# Side-chain swaps in a nanobody against CsgC

The starting design is a 116-residue nanobody set against strands and loops of the curli assembly protein CsgC from Pusillimonas. Every structure and binding effect here is computed, and none is measured.

Target sequence, possibly a single domain: MNIDADIQVWLETAQRTQPQIIVPYVKSSTETTLKYVVEAHRSAAQGNSRLRQGGTIHLTADQATALGTLALTRSAQDTCEVTLTLRSADNTERKFQLPCPGFTPET

Starting nanobody, numbered sequentially rather than by an antibody scheme: QVQLQESGGGLVQAGGSLRLSCAASGNISSVVYYGWYRQAPGKEREFVAGILDTQLLYADSVKGRFTISRDNAKNTVYLQMNSLKPEDTAVYYCAAFLLTGLKNYWGQGTQVTVSS

In silico complex, binder last:
């Protein structure tokens, strides 16, 4: 039995220079309070980076809400993925795996 | 909406130190990131150091030598530069990112010259 909330998640990038700034968003069809964890994993030949942050957030129905911000140093040909874990008050957990947005050097 | 003013640049001998300041004013409550960037003549602007909330970021070329910090009471971000090298010579720019509108603001820059 699932809660009837429709949850959408996505990533936006706001800075095209180093570091890339990524903003995860969530929108719920119903008012709800969630615990969240955002994890970013970046791998490249010269090294790896891993970021993790979390918190508790109250969502107003149908309002896009930012889940903090991530800053990543990027390089050409890195692999980069963001995992969002959302947990409702009844301990229902949902995970979303999203590729990091494309990195565009300063132009 | 956001104004950034750098200061603290100057001429210094290699091995020396400087502290740059970036005073932020205007509608700064929405700023989520401050960064320092530099541009040497004939080169592209490059990232030096940044602060996102409590996360500190450094370019590999400055790790262990430069330290970014923030004084929220003064709305000022600092870049402490130690063990300076001639290749650190550049105009240093402060930048701020606002989550609202996903927009960056830049200061006018301060010159740092490191002599051998």
């Amino acid at each position: 039995m699932n809660i009837d909330a429709d949850i959408q998640v996505w990533l936006e990038t706001a800075q095209r220079t180093q570091p890339q700034i990524i903003v995860p968003y969530v929108k719920s069809s119903t008012e709800t309070t969630l615990k969240y964890v955002v994890e970013a994993h970046r791998s490249a030949a010269q090294g790896n980076s891993r970021l993790r942050q979390g918190g508790t957030i109250h969502l107003t129905a149908d309002q896009a809400t930012a889940l903090g911000t991530l800053a990543l140093t990027r390089s050409a040909q890195d692999t980069c993925e963001v995992t969002l874990t959302l947990r409702s008050a009844d301990n229902t957990e949902r995970k979303f795996q999203l590729p990091c947005p494309g990195f565009t050097p300063e132009t | 909406q956001v104004q950034l003013q750098e200061s603290g640049g100057g001429l210094v001998q290699a091995g020396g130190s400087l502290r740059l300041s970036c005073a932020a004013s205007g509608n700064i409550s929405s700023v989520v990131y401050y960064g320092w960037y530099r541009q040497a003549p004939g080169k592209e602007r490059e990232f030096v150091a940044g602060i996102l909330d409590t996360q500190l970021l450094y370019a590999d070329s400055v790790k262990g030598r430069f330290t970014i910090s923030r004084d929220n009471a003064k709305n000022t971000v600092y870049l402490q530069m130690n063990s300076l090298k001639p290749e650190d010579t550049a105009v240093y720019y402060c930048a701020a990112f606002l989550l609202t509108g996903l927009k960056n603001y830049w200061g006018q820059g301060t010159q740092v010259t490191v002599s051998s």

In the binder's CDR1, Y33 rests on target P19 and I21. In CDR2, L52 covers target T69, L70 and A71, Q55 touches target L51, and L57 meets target A71. CDR3 puts F97 on target A14 and I21, L99 on target V23, and L102 on target E12 and A14. From the framework, F47 lies against target Q18 and P19, while Y37 hydrogen-bonds to target Q15 and the Q18 backbone.

Each variant is built on the best design so far and compared with it. Residues belong to the binder unless marked as the target's.

## K103->E

Problem: What does reversing a charge in CDR3 do?

Solution: Computed binding goes down sharply. K103 has no lasting target contact, yet the glutamate variant cannot be placed reliably. The contacts do not explain why.

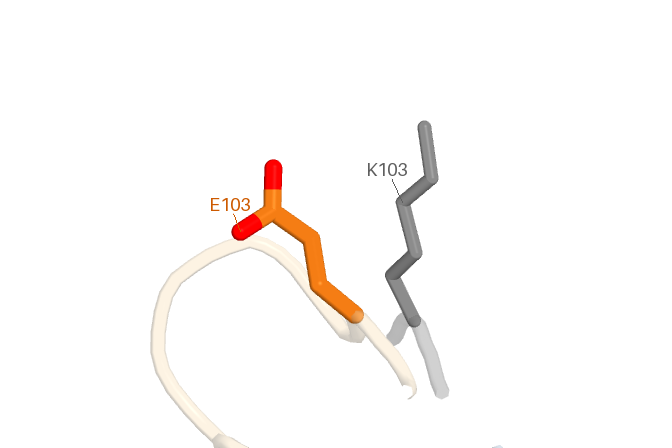
K103->E has no target residue near enough to draw; close-ups show old side chains gray, new ones orange and target residues blue. These views use one predicted model apiece and draw its polar contacts as dashes; a bond that most other predictions lack is treated as absent in the text.

## L57->Y and F97->D

Problem: How do a tyrosine in CDR2 and an aspartate in CDR3 fare together?

Solution: Computed binding falls steeply, and no dependable pose emerges. Aspartate probably suits the nonpolar target A14 and I21 poorly, but tyrosine beside target A71 may share the blame.

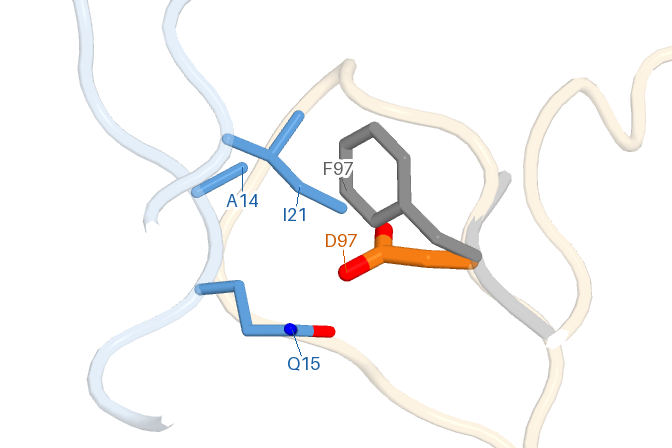
F97->D, overlaid on the earlier pose, with target A14, Q15 and I21.

## V32->T

Problem: What if a CDR1 methyl becomes a hydroxyl?

Solution: Computed binding drops a long way. V32 only grazes target T69, yet the similarly shaped threonine leaves the pose uncertain. The position may need nonpolar character.

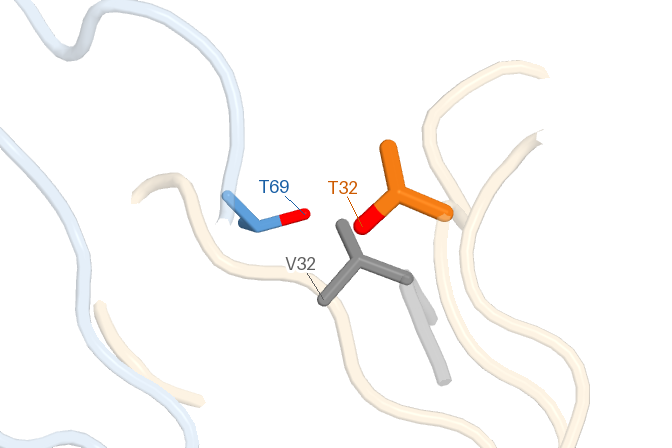
V32->T beside target T69.

## L57->A

Problem: What follows from shortening this CDR2 leucine?

Solution: Computed binding goes far down, with no reliable placement. Alanine probably cannot reach target A71 as leucine does.

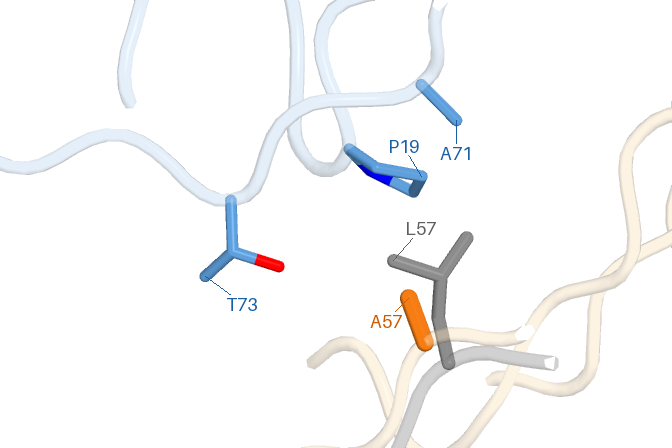
L57->A with target P19, A71 and T73.

## V32->S

Problem: How does serine do at position 32?

Solution: The fall in computed binding is large. Like threonine, serine leaves no convincing pose, suggesting that a small polar group is unwelcome near target T69.

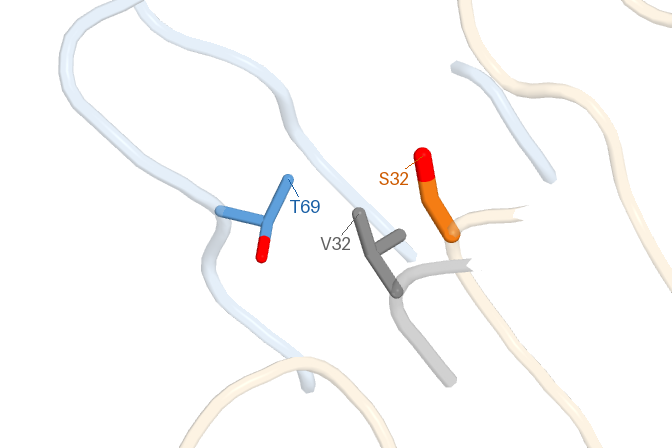
V32->S beside target T69.

## Q55->N and N104->F

Problem: What comes of a shorter CDR2 amide and a new CDR3 ring?

Solution: Computed binding goes up, and both swaps are kept. N104 only brushes target A14 and Q15, whereas F104 settles on target A14 and I21. Meanwhile, position 55 lets go of target L51, and L102 of target A14. Added nonpolar packing is a plausible cause, though neither swap is tested alone.

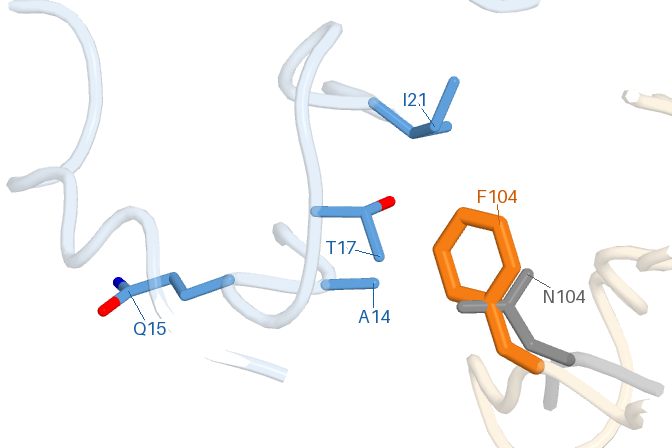
N104->F with target A14, Q15, T17 and I21.

## V31->I and L56->T

Problem: What do isoleucine in CDR1 and threonine in CDR2 change?

Solution: Computed binding rises, so both carry forward. Neither position touches the target consistently before or after, leaving the gain unexplained by contacts.

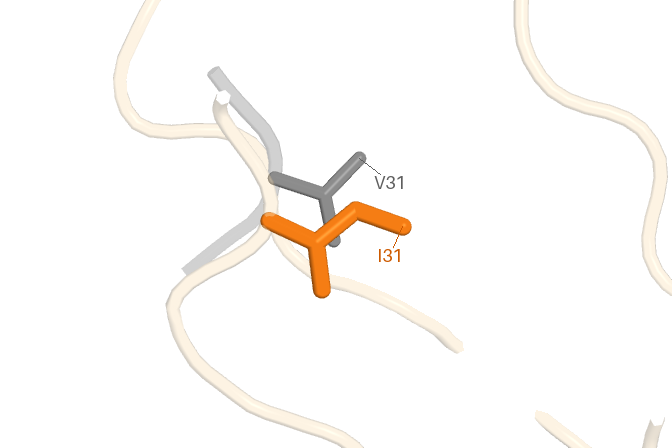
V31->I, with no target residue close enough to draw.

## L52->P

Problem: What does proline do in CDR2?

Solution: Computed binding goes down. Leucine spans target T69, L70 and A71, but proline holds only A71. Its compact ring seems to cover too little strand, even though L57 gains target P19.

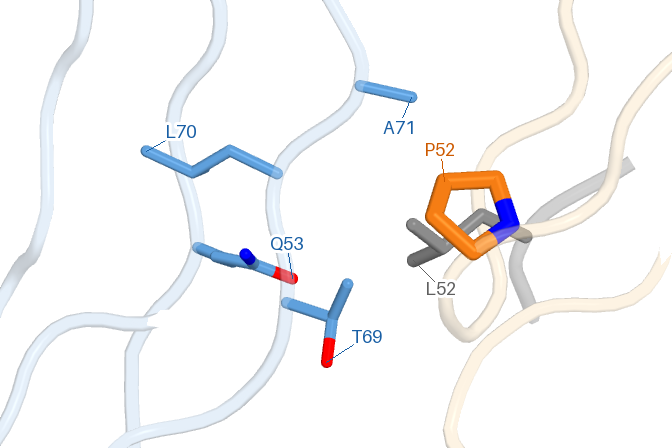
L52->P with target Q53, T69, L70 and A71.

## L102->Y

Problem: How does tyrosine compare with this CDR3 leucine?

Solution: Computed binding declines. Leucine touches only target E12, while tyrosine packs against target E12, A14, V23 and Y25 and hydrogen-bonds to E12 and Y25. F104 gains target Q15, but F97 loses target V23. Burying the hydroxyl may cost more than its bonds repay.

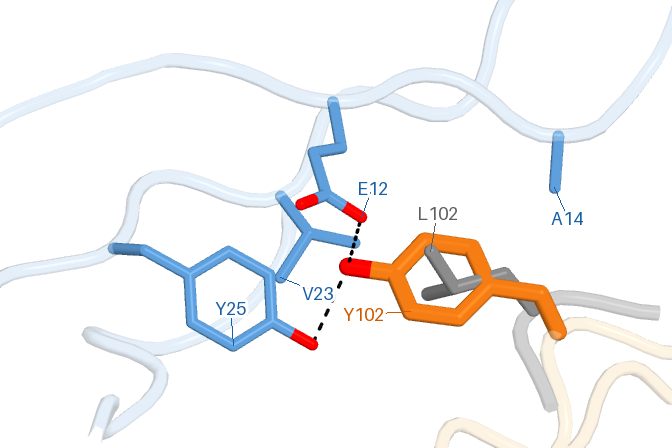
L102->Y with target E12, A14, V23 and Y25.

## F97->Y

Problem: What if the ring at 97 gains a hydroxyl?

Solution: Computed binding plunges. F97 now covers target A14, I21 and V23, and tyrosine retains only I21, although F104 gains target Q15. This nonpolar patch appears to accommodate a polar tip badly.

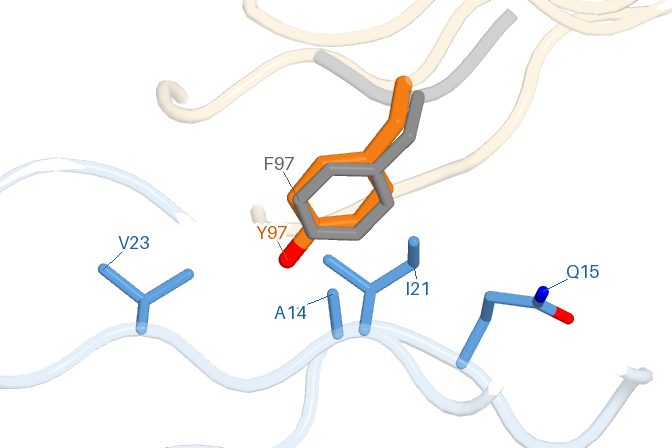
F97->Y with target A14, Q15, I21 and V23.

## Y33->F and L57->H

Problem: What happens when CDR1 sheds a hydroxyl and CDR2 gains a histidine?

Solution: Computed binding goes down. F33 still meets target P19 and I21, and H57 still meets target A71, but F97 loses target V23. These similar contacts do not reveal which swap is responsible.

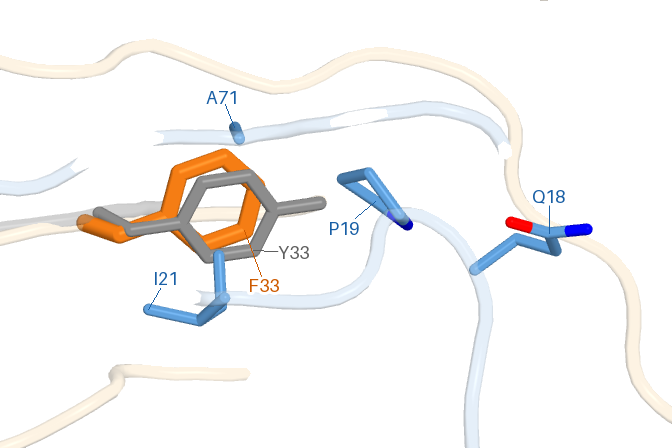
Y33->F with target Q18, P19, I21 and A71.

## Y33->Q and F97->H

Problem: How do glutamine and histidine perform in place of these rings?

Solution: Computed binding drops heavily, without a trustworthy pose. Both original rings lie on target I21, so the more polar pair probably undermines the same nonpolar patch.

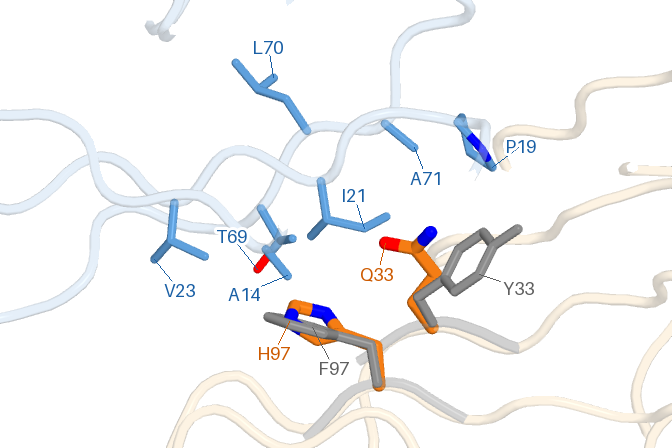
F97->H and Y33->Q, overlaid on the earlier pose, with target A14, P19, I21, V23, T69, L70 and A71.

## L52->P and N55->S

Problem: What does proline do alongside a serine in CDR2?

Solution: Down goes computed binding. Proline again gives up target T69 and L70, and position 55 stays out of steady contact. D53 gains a hydrogen bond to the target T69 backbone and L57 reaches target P19, apparently without making up the loss.

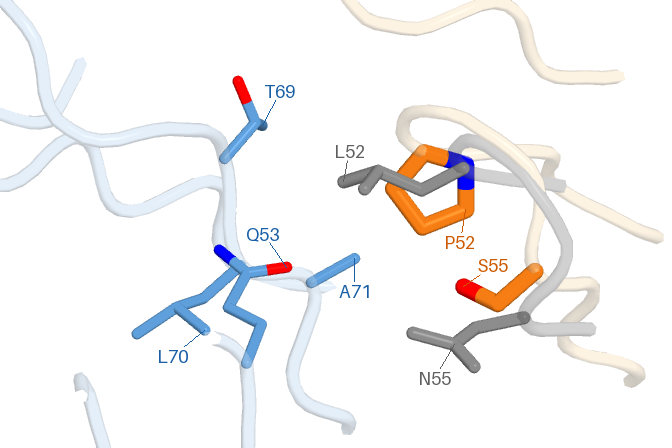
L52->P and N55->S with target Q53, T69, L70 and A71.

## L99->I

Problem: Does the branching of this CDR3 side chain matter?

Solution: Computed binding holds roughly level, and leucine stays. Both isomers rest on target V23 and A66, which seem to accept either shape.

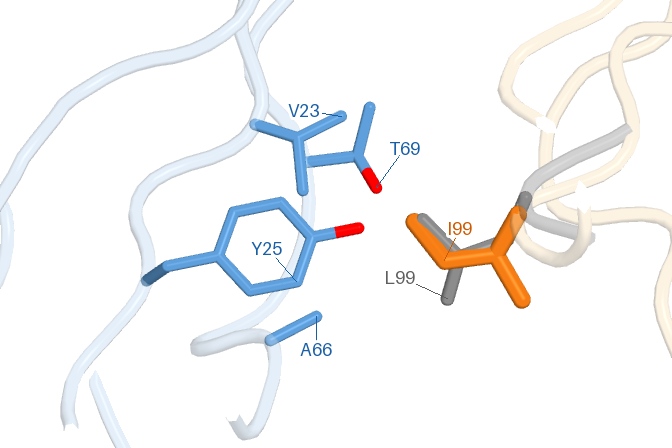
L99->I with target V23, Y25, A66 and T69.

## V32->W and L52->P

Problem: What results from pairing a CDR1 tryptophan with the proline?

Solution: Computed binding decreases. W32 extends valine's contact with target T69 to target I21, L70 and A71, while P52 keeps only A71. The pose shifts: L57 and F104 gain contacts, but F97 loses target V23 and L99 loses target V23 and A66. Packing seems to be traded rather than added.

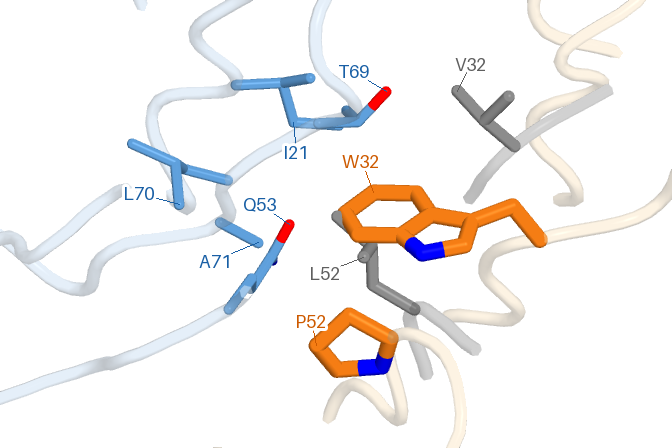
V32->W and L52->P with target I21, Q53, T69, L70 and A71.

## Y33->V

Problem: What does valine do in place of this CDR1 tyrosine?

Solution: Computed binding goes down by a wide margin. Valine leaves target P19 and I21 and merely skims target T69. L57 picks up P19, but the ring's broad face is evidently hard to replace.

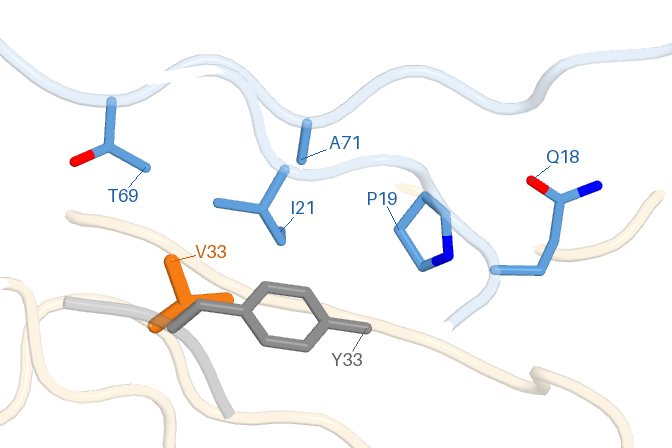
Y33->V with target Q18, P19, I21, T69 and A71.

## L52->I and L99->H

Problem: How do isoleucine in CDR2 and histidine in CDR3 combine?

Solution: Computed binding is lower. Both keep their packing partners, H99 adds hydrogen bonds to target T69 and the G68 backbone, and L57 gains target P19. However, Y37 loses its bond to the target Q18 backbone. That loss or histidine's polarity may matter, but neither swap is isolated.

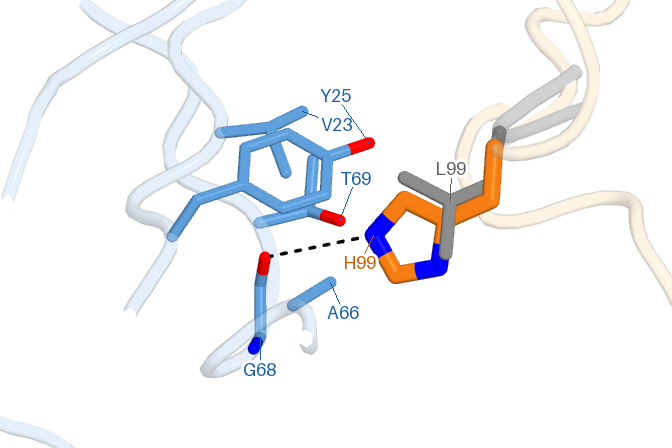
L99->H with target V23, Y25, A66, G68 and T69.

## L52->F and L102->P

Problem: What if these leucines become phenylalanine and proline?

Solution: Computed binding sinks a long way, and the pose is unresolved. Phenylalanine might crowd target T69, L70 and A71, or proline might distort CDR3 near target E12.

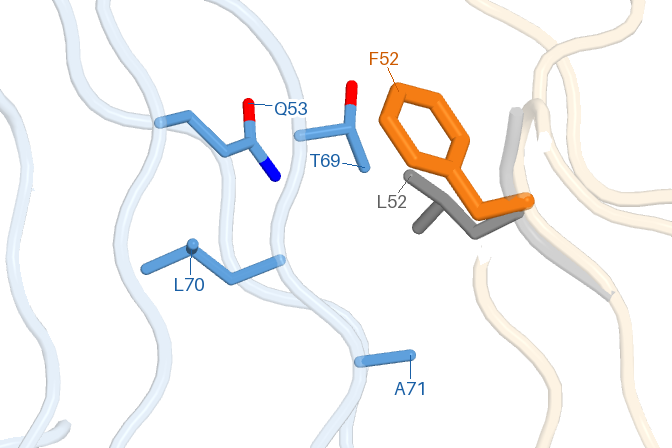
L52->F, overlaid on the earlier pose, with target Q53, T69, L70 and A71.

## L102->F

Problem: How does phenylalanine fare at position 102?

Solution: Computed binding goes up, and the swap is kept. Leucine's contact with target E12 widens to include target T13, A14, V23 and Y25, and L57 gains target P19. Tyrosine covers similar ground yet lowers computed binding, which suggests the site favors a ring without a hydroxyl.

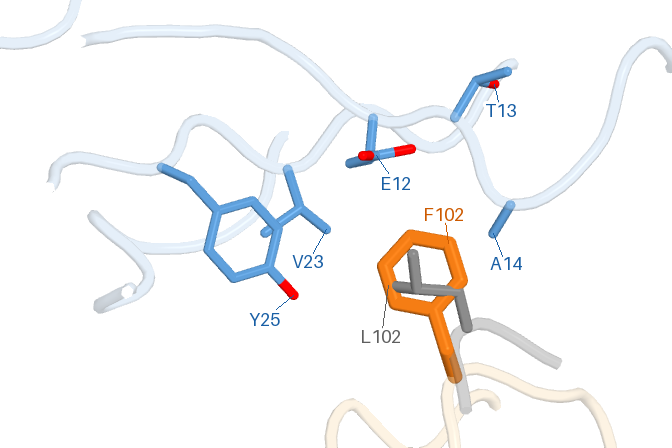
L102->F with target E12, T13, A14, V23 and Y25.

## What CsgC wants from a binder

The best design overall carries V31->I, Q55->N, L56->T, L102->F and N104->F. Its computed binding is far above the start's, with moderate confidence in the modelled interface.

Final sequence: QVQLQESGGGLVQAGGSLRLSCAASGNISSIVYYGWYRQAPGKEREFVAGILDTNTLYADSVKGRFTISRDNAKNTVYLQMNSLKPEDTAVYYCAAFLLTGFKFYWGQGTQVTVSS

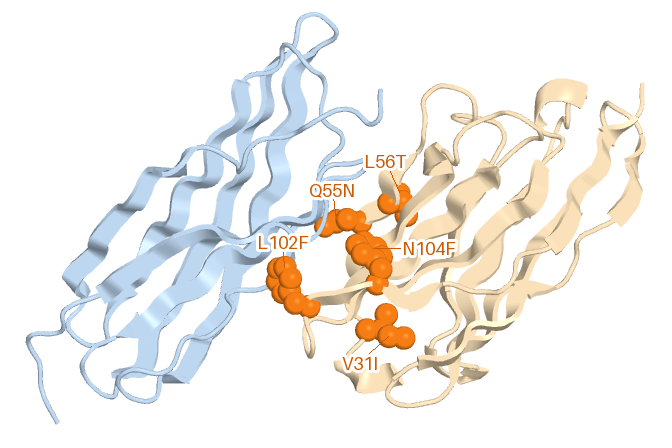
The final complex, with the target pale blue, the binder pale orange and changed side chains as orange spheres.

The predictions favor broad nonpolar coverage of the target's A14, P19, I21 and V23. Phenylalanines at binder positions 97, 102 and 104 supply much of it, with Y33 and framework F47 on target P19, and leucine or isoleucine at 99 on target V23 and A66. Along the target's T69 to A71 strand, they favor aliphatic side chains: V32, L52 and L57.

They disfavor hydroxyls at 32, 97 and 102, small replacements at 33 and 57, proline at 52 and glutamate at 103. Variants that add hydrogen bonds show no predicted gain here. Binder E44 remains near target E106, a possible repulsion that no variant tests.